Q: The target is [ribosomal protein bS18]-alanine N-acetyltransferase from Gammaproteobacteria.

Target sequence: MLTDPDFLPLRPMTEADLAAIMAIEARAFPFPWTARIFADCLKHHYSCWIYEENGVLTGYAAMMFVMDEMHLLNICIDPERQGKGLGSRLLSTLERIARAANATMCFLEVRQSNFSAIRLYLNTGFNEIGVRKGYYPALVGREDAIVMAKTLL

Starting minibinder: MVPRINKKGEILINQLDDGILIIPIDEISKEELRELVKKVIKKVDKYIERAGDQSQPYQPHKRGLKKLLKKLNIKLD

Computed backbone of the complex, before any changes:
Amino acid sequence: MLTDPDFLPLRPMTEADLAAIMAIEARAFPFPWTARIFADCLKHHYSCWIYEENGVLTGYAAMMFVMDEMHLLNICIDPERQGKGLGSRLLSTLERIARAANATMCFLEVRQSNFSAIRLYLNTGFNEIGVRKGYYPALVGREDAIVMAKTLL
Amino acid sequence: MVPRINKKGEILINQLDDGILIIPIDEISKEELRELVKKVIKKVDKYIERAGDQSQPYQPHKRGLKKLLKKLNIKLD
């Protein structure tokens, strides 16, 4: 099997993955998704993917397609396994999947305070296009989302 | 990729638990499509309300349905 350093080998997510996903999700995010949210993505035919290393779940993502648009809903590399560009390689692979599905744009929301994710998205060609005020929960009040987009030509 | 209008002139809509509807645009009236989309939005709104502060995964579904109607010059109201 050919290995391309810009991409990752992904397999479809299934309900059997949810326990392992939740173990990572709870460590990775201050307001983690619930298992129900992941299950809903699968039930409603969203595009959900797993990255494994040596049989160990290492990363995952959920995206959906609306019109000609890919919307990135969740993307994660296990914090204990990060490095070697895994985040950018996962994102590049999702973009390849989106191109194959004839999407022409990608959209995402990201917490205003998530500077490392924003840096990753800027470095991979996303641009800020707007703000959704109070979109995310926070310990005090709510937090704005930065809306980012990228053309997939 | 739903909702969308494909190259064959078919409308595709993810109806959540009811699966994906595929229907030629010539086989549904604007009024029928509006009512169908309103029903799907009501289903999405139930997921949004149950999710509370974590409704973000459901919001693009709702926005996409509204974009479909706007593209077809159909008012939701």

All structures and effects on binding here are computed predictions, not measurements.

How does the first step, M1L, D17W, D53K and P60N together, fare?

A: It ranks far lower than the starting design, which remains the parent. No reliable bound arrangement is predicted. The edits remove acidic groups that pair with target Lys43 and Arg142, and binder Lys53 might repel that arginine, but no single edit can be blamed.

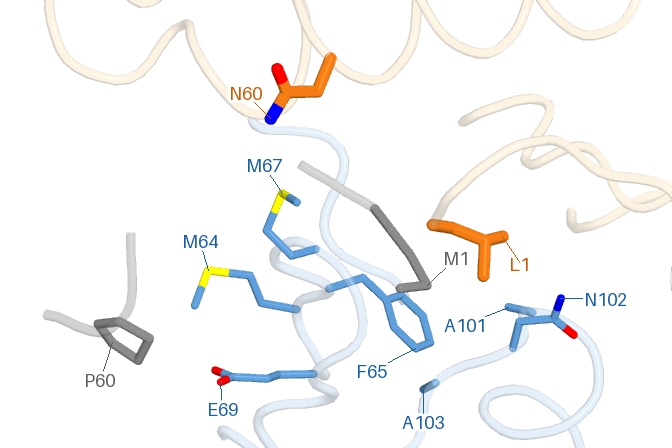
M1L and P60N near target Met64, Phe65 and Ala101, with old side chains gray, new ones orange and target residues blue. Dashes in these pictures mark polar contacts in a single prediction; the text counts only contacts that most of the models share.

Q: What about N14Q, in the binder's second strand?

A: It ranks about level and is not kept. Glutamine hydrogen-bonds to the backbone of target His44 just as asparagine does, so either amide seems to serve.

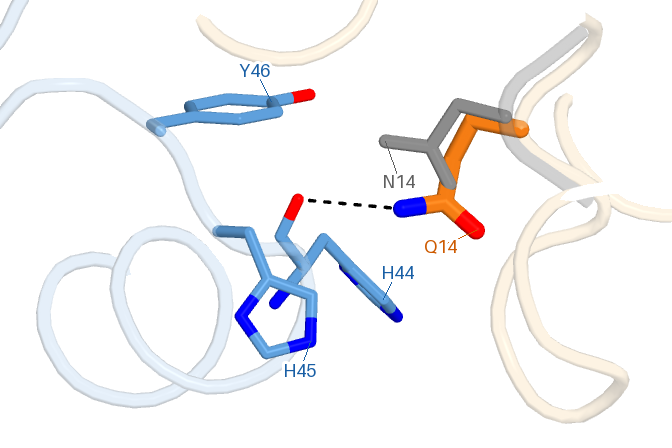
N14Q beside target His44, His45 and Tyr46.

Q: And M1A, at the binder's N-terminus?

A: This ranks far higher and becomes the parent. Methionine lies against target Phe65, Asp68 and Ala101 through Ala103, whereas alanine finds no lasting partner. Elsewhere, binder Asp17, Tyr58 and His61 settle against target Lys43, His44 and Tyr46, respectively. The smaller residue may let this particular design seat differently, though its own contacts don't explain the gain.

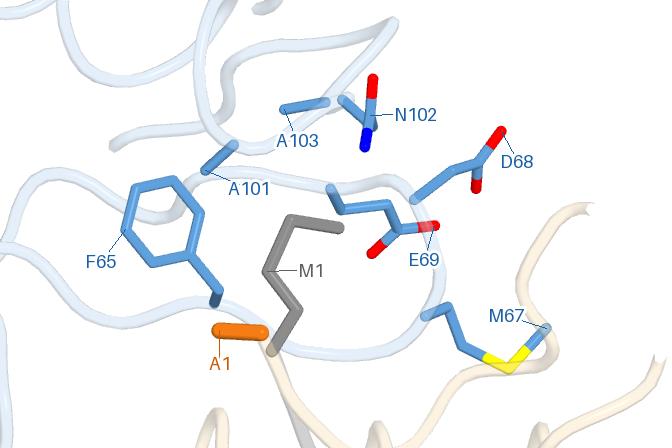
M1A with target Phe65, Asp68 and Ala101 through Ala103.

Q: What does P3V do in the first strand?

A: The design ranks higher, so the edit carries forward. The backbone hydrogen bond to target Met67 persists, while binder Val2 gains contact with target Tyr46 and Met64, and binder Ile5 with target Met67. Valine suits a strand better than proline, which may help its neighbours fit, although some contacts elsewhere are lost.

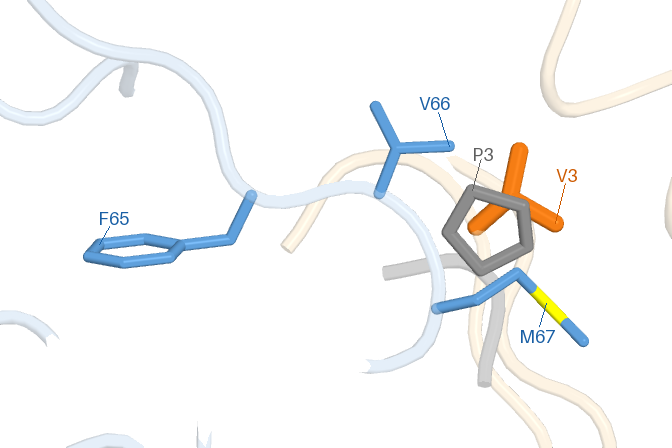
P3V alongside target Phe65, Val66 and Met67.

Q: How about Q54S, in the loop before the second helix?

A: It ranks lower and is dropped. Glutamine hydrogen-bonds to the backbone of target Pro32 and rests on target Ile37. Serine hardly reaches either in this parent, which probably accounts for the loss.

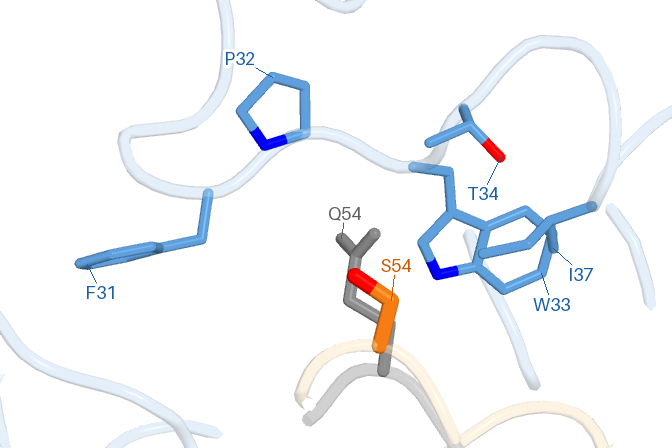
Q54S near target Pro32, Trp33 and Ile37.

Q: What comes of R50M, in the first helix?

A: It ranks lower, so arginine stays. Binder Arg50 sits near the similarly charged target Arg36, which methionine only grazes. Removing that repulsion might be expected to help, so the contacts don't explain this result.

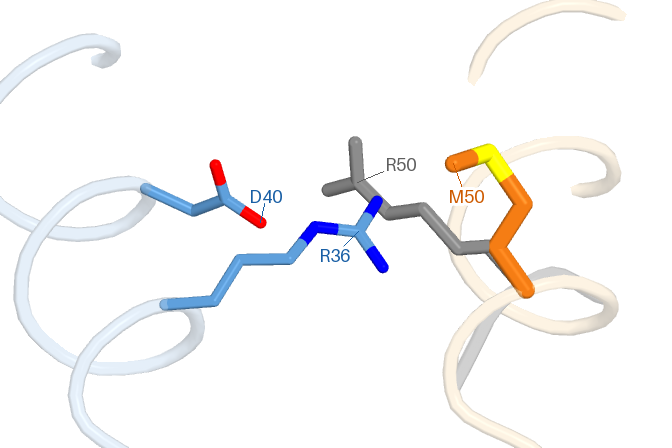
R50M opposite target Arg36 and Asp40.

Q: And K71L, in the second helix?

A: The ranking is essentially unchanged, and the parent stands. Lysine lies along target Met67, while leucine scarcely meets it and binder Ile5 loses touch with it too. These side-chain contacts appear dispensable.

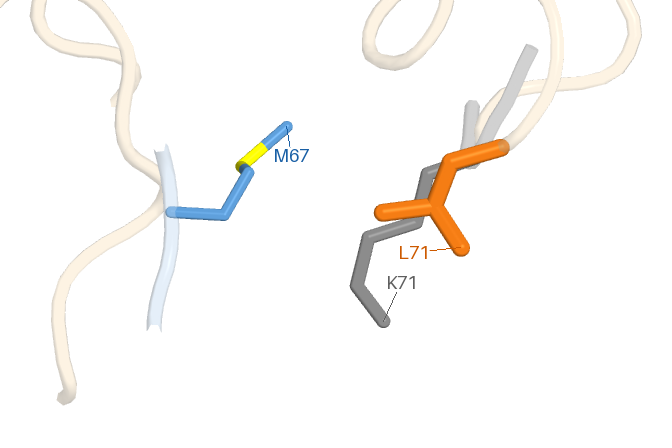
K71L next to target Met67.

Q: What happens with the loop edit D17N?

A: It ranks alongside the parent and is not adopted. A salt bridge to target Lys43 becomes a hydrogen bond, suggesting that a neutral polar partner is enough for that lysine.

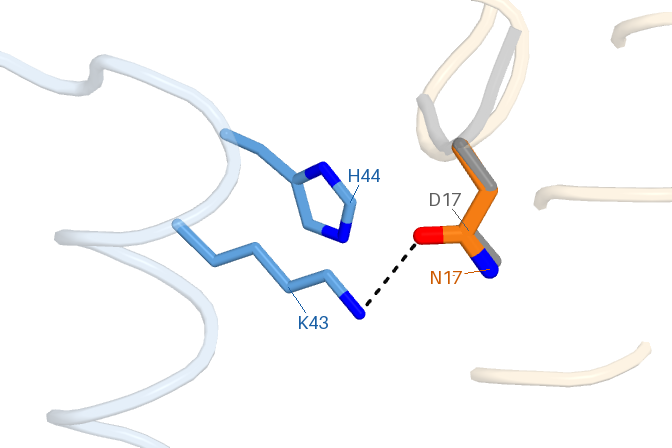
D17N with target Lys43 and His44.

Q: How do V2I, N14S, Y58F and R63V do together?

A: The combination ranks lower and is discarded. Binder position 2 loses its backbone pairing with target Phe65, and binder Ser14 falls short of bonding to target His44. Binder Phe58 still touches target Asp40 but lacks the hydroxyl that bonds to it, and binder Val63 cannot replace the salt bridge to target Glu109. New backbone bonds from binder Ala1 apparently don't compensate, but the individual costs can't be separated.

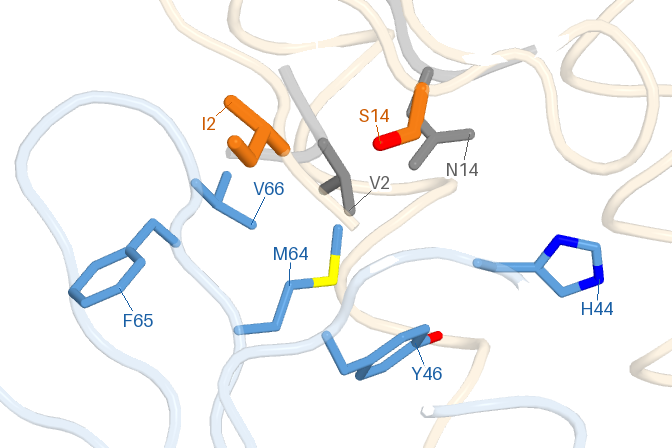
V2I and N14S near target His44, Tyr46, Met64 and Phe65.

Q: What about A1M, L16M, V40T and P60R?

A: Together they rank about the same, and none is kept. Binder Arg60 retains proline's contacts with target Met64 and His71, adding a hydrogen bond to that histidine and a salt bridge to target Glu109, but it also nears the positive target Arg132. Binder Met1 bonds to the backbone of target His45, binder Met16 covers target His44 as leucine does, and position 40 stays out of contact. Gains and losses may cancel.

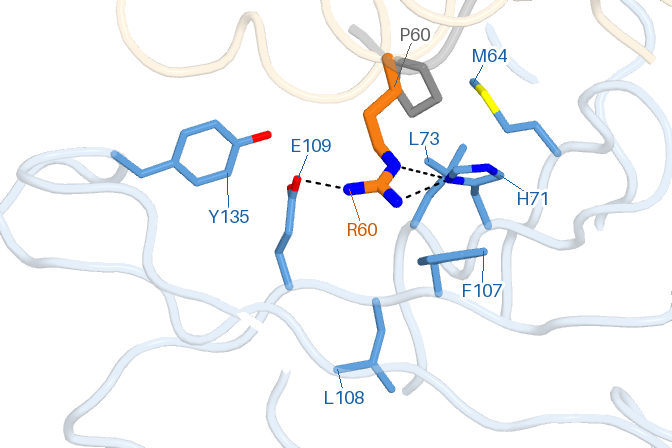
P60R among target Met64, His71 and Glu109.

Q: Where does A1K land?

A: It ranks lower, leaving the parent in place. In this parent, binder Ala1 nestles against target Phe65, which lysine only brushes. A long, charged side chain may be a poor match for that nonpolar spot.

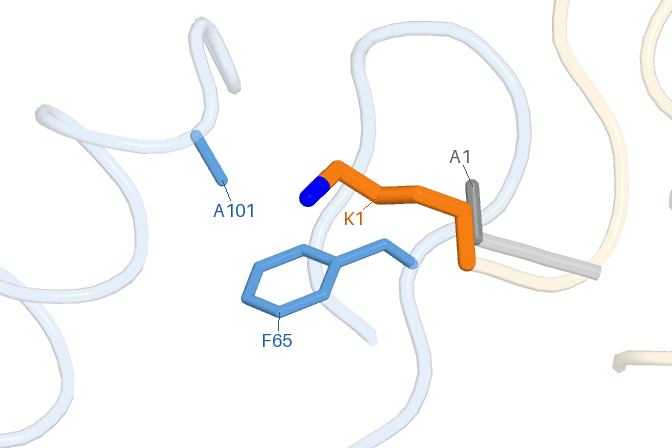
A1K beside target Phe65 and Ala101.

Q: And P57D, early in the second helix?

A: That ranks far lower and is rejected. Proline sits against target Trp33 and Ile37, while aspartate keeps only the tryptophan contact. Stripping water from a carboxylate at this hydrophobic patch is probably costly, and proline's rigidity may also help shape the start of the helix.

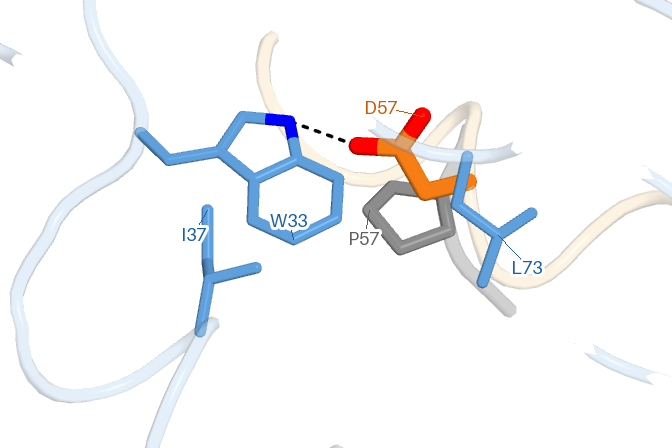
P57D with target Trp33, Ile37 and Leu73.

Q: What is the result of A1M, Q54S, S55N and P60A?

A: This set ranks higher and becomes the parent. Binder Ser54 now touches target Trp33 and Ile37, bonding to the backbone of target Thr34 in place of glutamine's bond to Pro32. Binder Ala60 keeps contact with target Met64 but not His71, while binder Met1 and Asn55 make little or no contact. Nearby, binder Gln56 gains a hydrogen bond to target Trp33, and binder Pro57 reaches target Cys41. Since Q54S alone ranks lower, its effect seems to depend on its companions. Replacing a proline within the helix might let the segment reseat, but no edit can take sole credit.

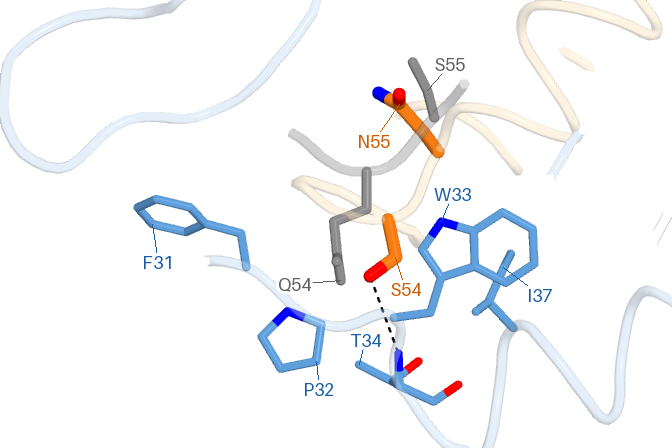
Q54S and S55N near target Trp33, Thr34 and Ile37.

Q: How does K67N, further along that helix, compare?

A: It ranks about even and is left out. Asparagine stays against target Val66 but gives up the salt bridge to target Glu69, so that charge pair seems to add little.

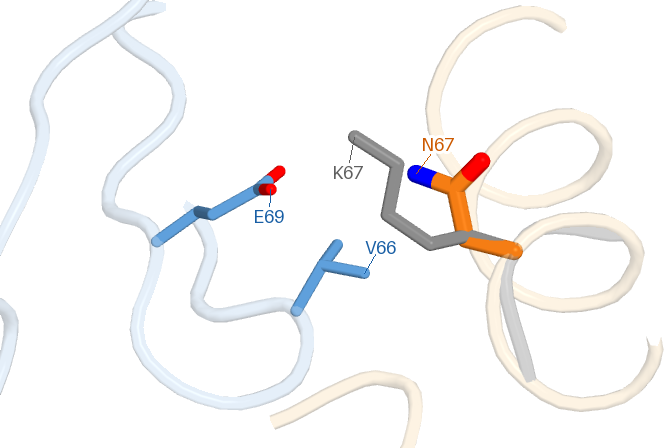
K67N beside target Val66 and Glu69.

Q: What about Y47F, in the first helix?

A: The rank holds steady, and tyrosine stays. Phenylalanine leans on target His44, which tyrosine only skims in this parent, but binder Ser54 loses its bond to target Thr34. The two changes may offset each other.

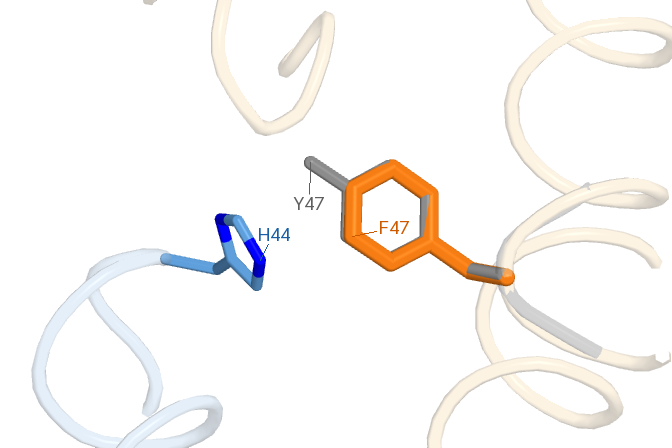
Y47F next to target His44.

Q: And N14R, L16Y, D53E and P57E together?

A: They rank far lower and are set aside. With no dependable complex predicted, the new contacts are unknown. Binder Glu57 would bring a charge to the patch around target Trp33 and Leu73, echoing P57D, though the other edits may contribute.

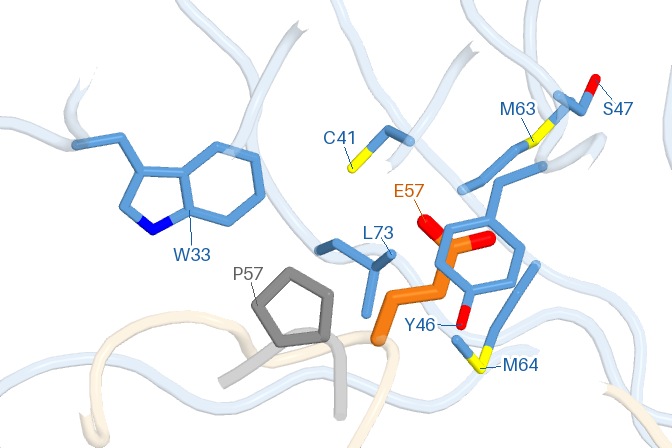
P57E laid onto the parent's pose, near target Trp33, Cys41 and Leu73.

Q: What does the loop edit D53L do?

A: It ranks much like the parent and is not carried forward. Leucine loses the salt bridge to target Arg142, but keeps contact with target Pro137 and adds target Phe31. Nonpolar contact plausibly substitutes for the charge pair.

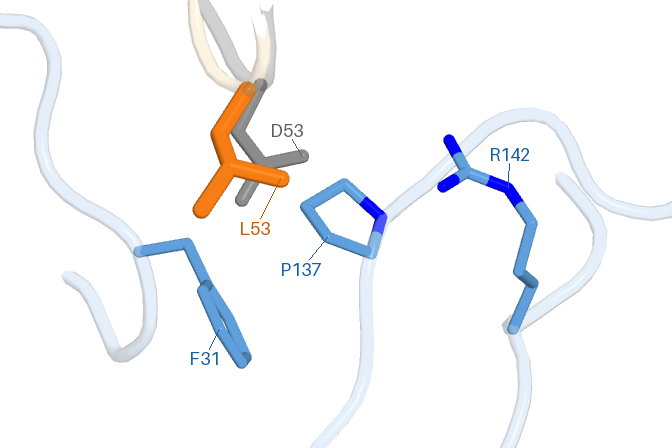
D53L among target Phe31, Pro137 and Arg142.

Q: How does H61M, in the second helix, fare?

A: It ranks far lower, so histidine remains. The histidine ring both rests against target Tyr46 and hydrogen-bonds to it, while methionine makes only glancing contact. That hydrogen bond disappears in the N14Q and P3V steps without a fall in rank, so the ring's fit may matter more.

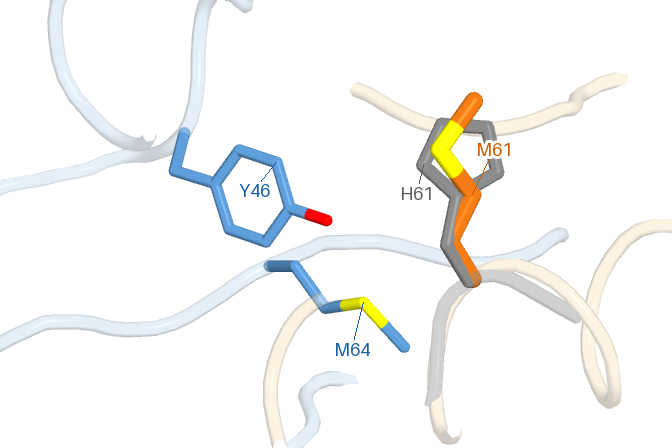
H61M near target Tyr46 and Met64.

Q: Which design is best overall?

A: The parent produced by the A1M, Q54S, S55N and P60A step, which ranks far higher than the start and has a confidently predicted interface. With binder Met1 restored, its net edits are P3V, Q54S, S55N and P60A.

Final sequence: MVVRINKKGEILINQLDDGILIIPIDEISKEELRELVKKVIKKVDKYIERAGDSNQPYQAHKRGLKKLLKKLNIKLD

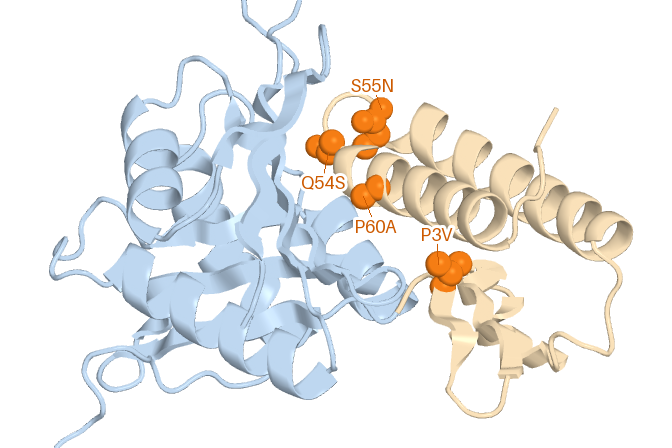
The whole final complex, with the target pale blue, the binder pale orange and side chains that differ from the start as orange spheres.

Q: What does this target want from a binder?

A: The predictions most clearly favor binder Pro57 on the hydrophobic patch around target Trp33 and Ile37, and binder His61 against target Tyr46. They also favor valines at binder positions 2 and 3, whose backbones pair with target Phe65 and Met67, and arginine over methionine at 50. Binder Ser54, Asn55 and Ala60 are supported only as a group, alongside the restored Met1, although alanine is favored at position 1 in the starting design.

The salt bridges from binder positions 17, 53 and 67 each appear replaceable. The things to avoid, by these predictions, are an acidic residue at binder position 57, methionine at 61, lysine at 1, serine at 54 on its own, and giving up several polar contacts at once.